The target is an RNA polymerase sigma-70 region 4 domain-containing protein from Lachnospiraceae.

Target sequence: MEKNYKYYIENSLKSEKGIVKKRLLKWGGALNMCDMRQEEINRIKRTCENTVKIYSQNFMDIEHTTVRNFEKIKNEFEKEIERLYLDIENIIKEKRIMDEYIKELIPIEQEFLYLKYRKGYDFNFVAMKMNVSRSQVFRIKDAAIDNLIEIIKNHENEIF

Starting minibinder: NKKEELLEKFKKEVREIQKEAQELLEKLLKVQKRIGKRYKKLNKIDDENLEENKKKLKEDLKEADELLDQLDDIVERYEKAKEDYEEKAK

Predicted starting complex, target first:
């Protein structure tokens, strides 16, 4: 009975750490993910502009079915643009939430998260940049993640 | 008469261009929807597949750029055909 109780606690903590690490990866990559989506939007807009040039003929009697087919395809591209704008809005919203949570950490934990997740450095390079031992970097990481778990629980009550 | 023959030749060429454009646009839309699905996979963040999924996304983005370049070429073909018709119809 005591062993089964400890097992449930340990599995819950593994799930919570996994959730926080996924949110940190999204937080660190958020701006690049938005830039990539904006580039897609720009490409699709150019695609739509080119499409209109091909079927907009005032001096030709174009078949109604041809116009309808191009308009249908253009509408599908416009739906993709709308979906991409919604993706950007959600990415920025989640990034801003995590920004506020990370501000509650002590400065050395904030520096670690920036170097590891926003800059994408490996642990050895993070240790060098922070001028600490490799083992100290792992202690800072563990503290940062544990503290973020608590911060998220305090703000989001039901999300875990 | 000569003007009617020029117009019918131009109309036939435009229809061929429009058919090619429709096929290209359907292909580009399919690639664009595949890119959207790859973004959803990247959001799940499985460490084992992260770099492979990034590589495949980069390949799909390159394919979309190449298809748009082909669409640009089709627009240039249309504009040239139009200019040739207008010059000959003077």
């Amino acid at each position: 009975m005591e062993k089964n109780y400890k097992y449930y606690i340990e599995n819950s903590l593994k799930s919570e750490k996994g959730i926080v690490k996924k949110r940190l990866l999204k937080w660190g990559g958020a701006l690049n993910m938005c830039d990539m989506r904006q580039e897609e939007i720009n490409r699709i807009k150019r695609t739509c502009e080119n499409t209109v040039k091909i079927y907009s003929q005032n001096f030709m009697d174009i078949e109604h079915t041809t116009v309808r087919n191009f308009e249908k395809i253009k509408n599908e591209f416009e739906k993709e643009i709308e979906r991409l704008y919604l993706d950007i809005e959600n990415i920025i919203k989640e990034k801003r939430i995590m920004d506020e949570y990370i501000k509650e950490l002590i400065p050395i934990e904030q520096e670690f998260l920036y170097l590891k997740y926003r800059k994408g450095y490996d642990f050895n390079f993070v240790a060098m940049k922070m001028n600490v031992s490799r083992s100290q970097v792992f202690r800072i990481k563990d503290a940062a993640i544990d503290n973020l778990i608590e911060i998220i629980k305090n703000h989001e009550n039901e999300i875990f | 008469n000569k003007k009617e023959e020029l117009l019918e030749k131009f109309k036939k060429e435009v229809r061929e261009i429009q058919k090619e454009a429709q096929e290209l646009l359907e292909k580009l839309l399919k690639v664009q929807k595949r890119i959207g699905k790859r973004y959803k996979k990247l959001n799940k963040i499985d460490d084992e597949n992260l770099e492979e999924n990034k590589k495949k996304l980069k390949e799909d983005l390159k394919e979309a750029d190449e298809l748009l370049d082909q669409l640009d070429d089709i627009v240039e073909r249309y504009e040239k055909a139009k200019e040739d018709y207008e010059e000959k119809a003077k």

All structures and binding outcomes here are computed predictions, not measurements.

## Round 1

Which direction does predicted binding move with the binder mutations L29A and K82M? Downward, so the starting design remains the incumbent. L29 lies against the target's E76 and F77, whereas alanine reaches only F77. M82 finds the target's F59, but that may not repay the lost packing.

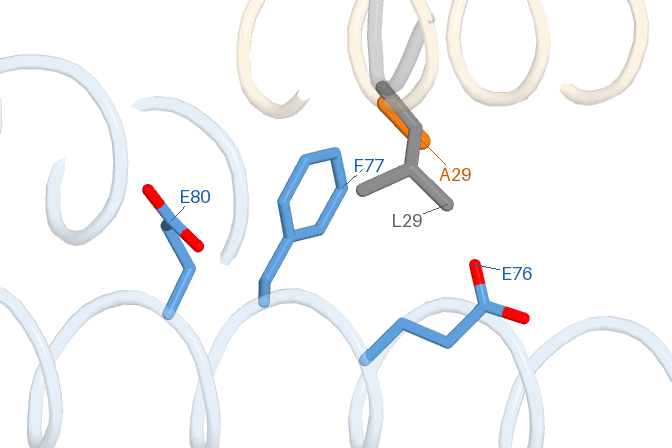
L29A (old side chain gray, new orange) beside the target's E76, F77 and E80 (blue). Throughout, dashed lines are the polar contacts of just the one model drawn; only those that persist from model to model count as bonds in the text.

## Round 2

Do A21I and I74M improve complementarity with the target? No, predicted binding is about unchanged, and the incumbent stays. Position 21 trades the target's I54 and F70 for T51 and Y55, plausibly an even exchange. I74 only grazes the target's I54, and methionine makes no lasting contact.

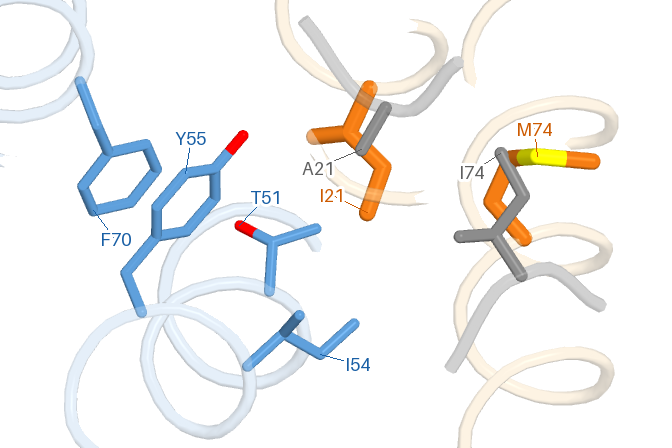
A21I and I74M with the target's T51, I54, Y55 and F70.

## Round 3

Do F10W and L25Y make this a weaker binder? Yes, far weaker in the prediction. W10 keeps the target's M60 but loses F59. Y25 retains the target's F70 and I73 while swapping T51 for T47 and F77. A bulky ring with a polar hydroxyl may fit this largely hydrophobic patch poorly, though either mutation could be responsible.

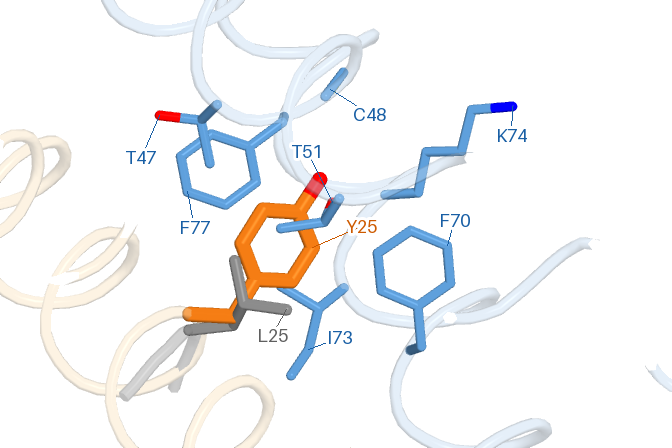
L25Y among the target's T47, T51, F70, I73 and F77.

## Round 4

True or false: K9E and Y39L weaken the binder. False, it is predicted to bind more strongly and becomes the incumbent. Position 9 has no steady contact before or after. L39 keeps tyrosine's packing on the target's M36 and R37, drops E40 and adds a backbone hydrogen bond to R37, which the binder's N43 now also bonds. Leucine may let this helix end settle closer, but neither mutation is tested alone.

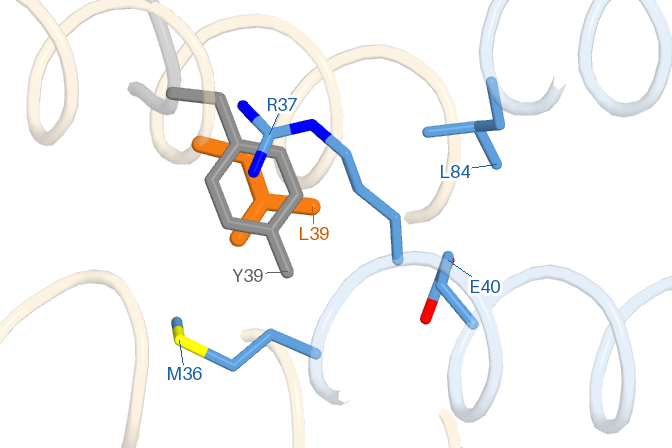
Y39L beside the target's M36, R37, E40 and L84.

## Round 5

Up, down or flat: how do L57A and L68F affect predicted binding? Down. Alanine gives up a faint touch on the target's M36. L68 rests on the target's R43 and T47, while phenylalanine meets only R46, suggesting that a rigid ring sits less well here.

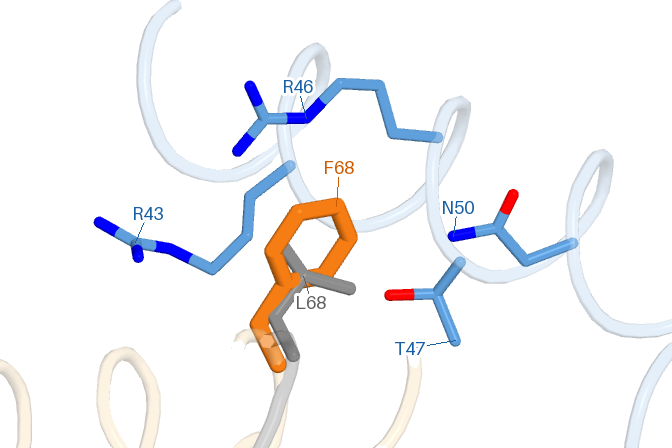
L68F with the target's R43, R46, T47 and N50.

## Round 6

Which way does predicted binding move with I45W and L71H? Sharply downward. W45, in the binder's loop, covers the target's L25 and K26 just as isoleucine does. Position 71 keeps the target's N50 but exchanges T47 for T51, gaining a hydrogen bond there. Burying polar histidine may be costly, although the contacts do not explain so large a fall.

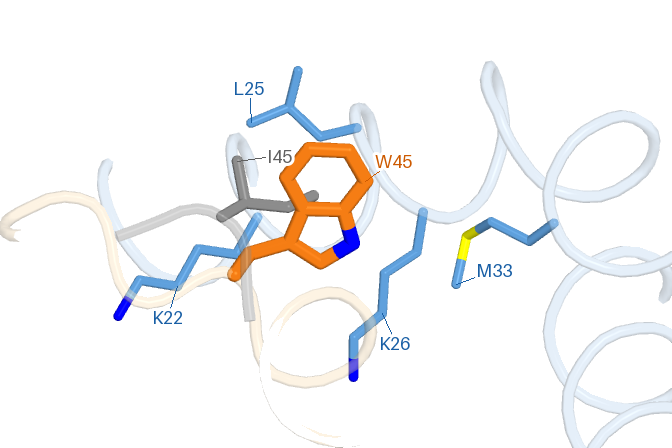
I45W near the target's K22, L25, K26 and M33.

## Round 7

Do L28E and L71R improve the fit to the target? No, modelled binding worsens. E28 keeps the target's T47 but loses F77. R71 preserves leucine's packing on the target's T47 and N50 and adds a hydrogen bond to T51. Both mutations put charge into nonpolar packing, probably at a cost in shedding water.

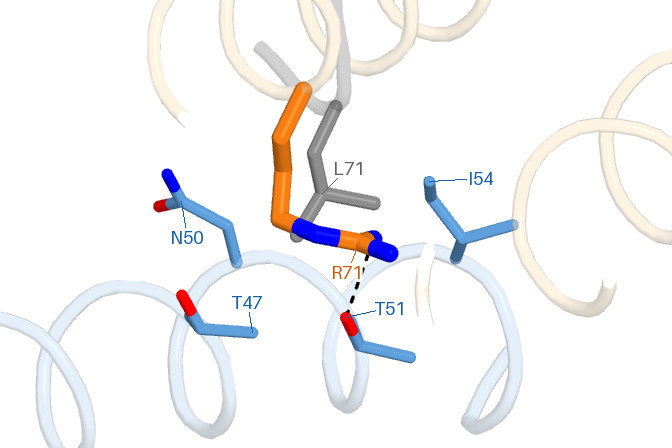
L71R with the target's T47, N50, T51 and I54.

## Round 8

Do E26N and I45F weaken the binder? No, predicted binding hardly changes, and the incumbent holds. Position 26 loosens its contact with the target's I73, and position 45 moves from the target's L25 and K26 to K22. The loop apparently has some freedom in where it rests.

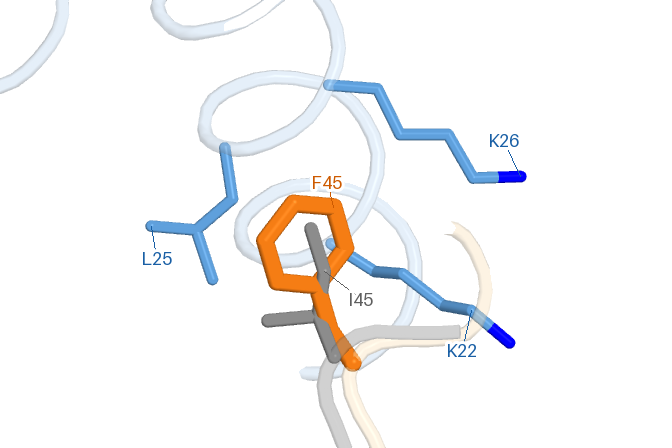
I45F beside the target's K22, L25 and K26.

## Round 9

True or false: F10Y and L39A make the binder weaker. False, its computed binding barely shifts, and neither is kept. Y10 adds the target's M60 to phenylalanine's contact with F59. A39 merely brushes the target's R37, and the binder's N43 loses its bond to that arginine. Either these contacts are dispensable or the changes offset each other.

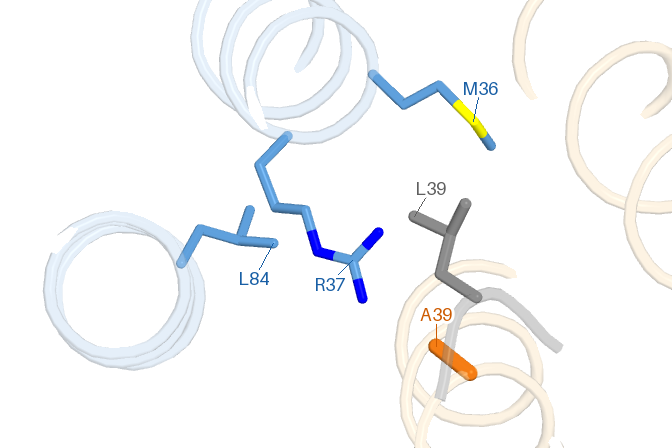
L39A near the target's M36, R37 and L84.

## Round 10

Is predicted binding up, down or flat with L25F and L29M? Down. Both keep their predecessors' partners, F25 adding the target's T47 and M29 adding I73. However, the binder's L28 loses the target's F77, and its Q18 and A21 lose F70. Crowding is possible, but that F70 shift also occurs in round 8 without harm.

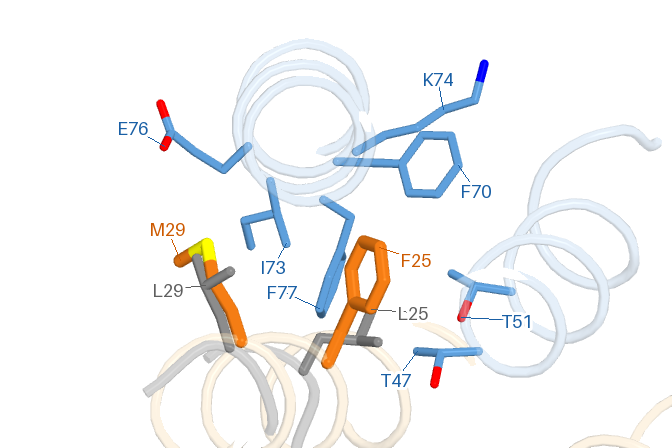
L25F and L29M against the target's T47, T51, F70, I73, E76 and F77.

## Round 11

Where do Q32A and G36Y take predicted binding? Upward, and both join the incumbent. Alanine reduces glutamine's packing on the target's I44 and F77 to light touches. G36 scarcely reaches the target's E80, whereas tyrosine lies against R83, L84 and D87 and hydrogen-bonds to D87. Its ring and hydroxyl seem suited to this mixed nonpolar and charged surface, though A32 may contribute too.

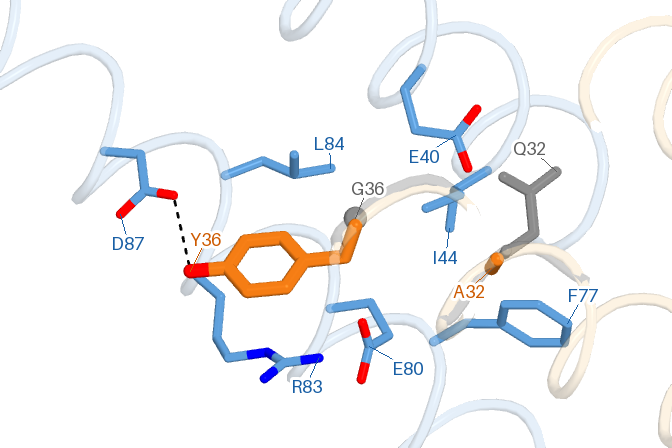
Q32A and G36Y with the target's I44, F77, E80, R83, L84 and D87.

## Round 12

Do Q18N and Q22M improve complementarity? No, modelled binding stays about level, and the incumbent remains. The shorter N18 still packs on the target's T66 and F70 but loses the hydrogen bond to the I54 backbone. M22 extends from the target's F70 to N69 and I73, perhaps compensating.

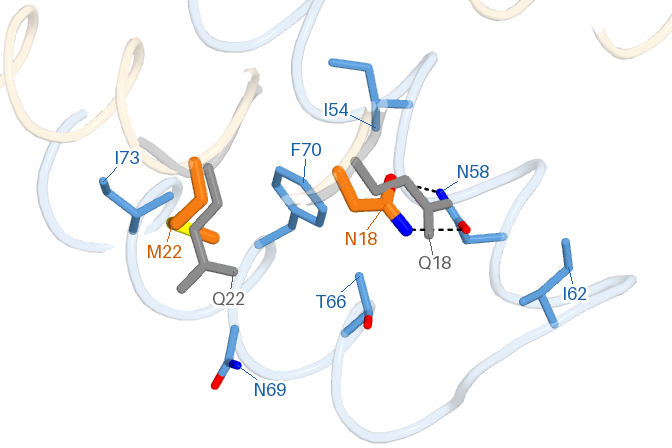
Q18N and Q22M near the target's I54, T66, N69, F70 and I73.

## Round 13

Do Q18S and L39Y make a weaker binder? Yes, weaker as predicted by the model. Serine loses the bond to the target's I54 and, unlike asparagine, most of the packing on T66 and F70. Y39 keeps leucine's contacts and adds the target's E40, L84 and a hydrogen bond to the M36 backbone. Serine may be too small, but tyrosine is also suspect, since it is on the losing side in round 4.

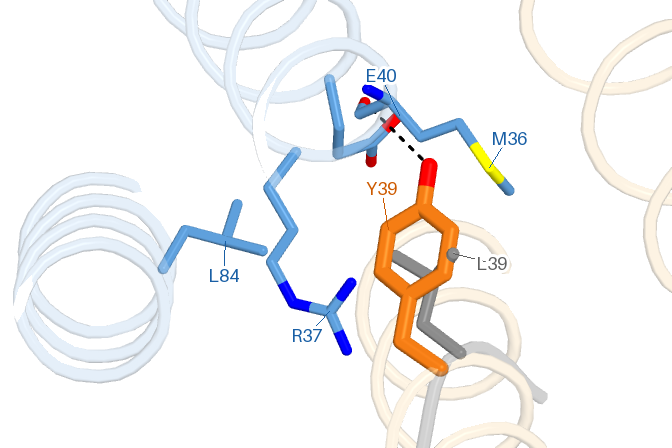
L39Y beside the target's M36, R37, E40 and L84.

## Round 14

True or false: Y36I and I74L weaken the binder. True, predicted binding is far weaker, and the binder adopts a different pose. Position 36 leaves the target's R83, L84 and D87 for E76 and F77, while position 74 goes from grazing I54 to grazing F59. Y36 probably anchors the incumbent's pose, and branched isoleucine, with no ring or hydroxyl, may be unable to substitute.

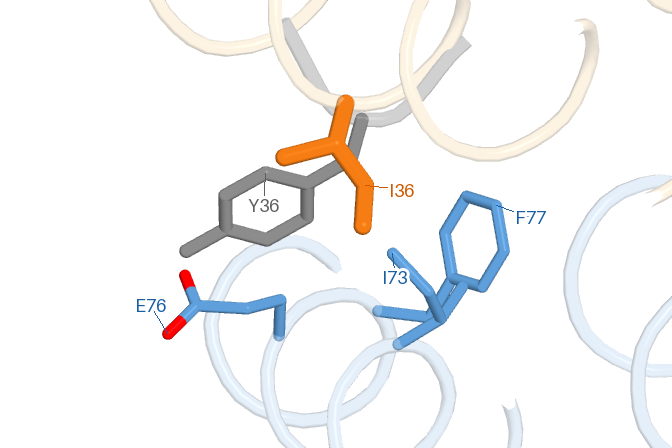
Y36I with the target's I73, E76 and F77, the old binder laid onto the new pose.

## Round 15

Up, down or flat: what do E26K and L29M do to predicted binding? Flat, so neither is adopted. K26 lets go of the target's I73, while M29 keeps E76 and F77 and adds E80. Methionine seems an adequate stand-in for leucine, pointing to L25F as the likelier problem in round 10.

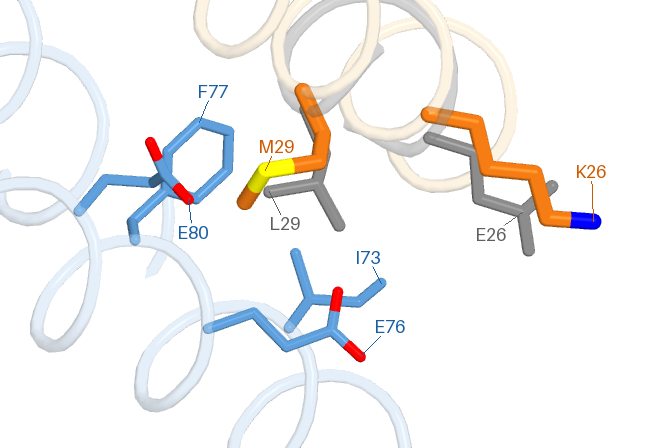
L29M and E26K near the target's I73, E76, F77 and E80.

## Round 16

In which direction does predicted binding move with L39F and D72G? Neither; it stays about flat, and the incumbent stands. F39 keeps leucine's contacts and adds the target's E40 and L84. Glycine forfeits D72's salt bridge with the target's R46 and hydrogen bond to N50. Extra packing may balance that loss, or these polar bonds may be worth little.

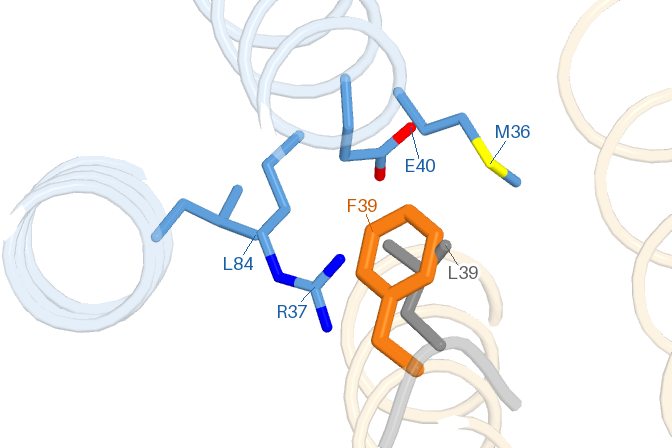
L39F beside the target's M36, R37, E40 and L84.

## What the predictions favor

The best design comes from round 11. It carries K9E, Y39L, Q32A and G36Y, and is predicted to bind better than the start, with a confidently modelled interface.

Final sequence: NKKEELLEEFKKEVREIQKEAQELLEKLLKVAKRIYKRLKKLNKIDDENLEENKKKLKEDLKEADELLDQLDDIVERYEKAKEDYEEKAK

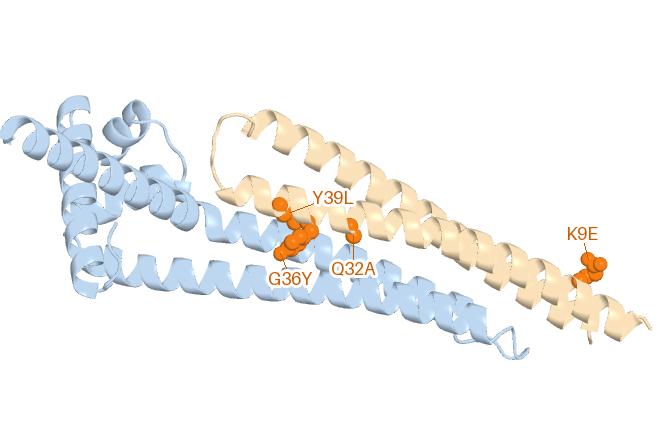
The final complex, with the target pale blue, the binder pale orange and side chains that differ from the start as orange spheres.

Because mutations come in pairs, preferences at single positions are inferences. The predictions favor a core of medium-sized aliphatic side chains: binder L25, L28 and L29 against the target's F70, I73 and F77, and L68 and L71 around its T47. Methionine appears acceptable at 29. They also favor tyrosine at 36, alongside alanine at 32, to pack on the target's R83 and L84 and hydrogen-bond to D87.

Binder position 18 seems to need glutamine or asparagine to reach the target's T66 and F70. Position 39, by the target's M36 and R37, accepts nonpolar side chains of several sizes.

The models argue against rings at binder positions 25 and 68, polar or charged residues at 28 and 71, alanine at 29 and isoleucine at 36. Added contacts alone do not ensure better predicted binding.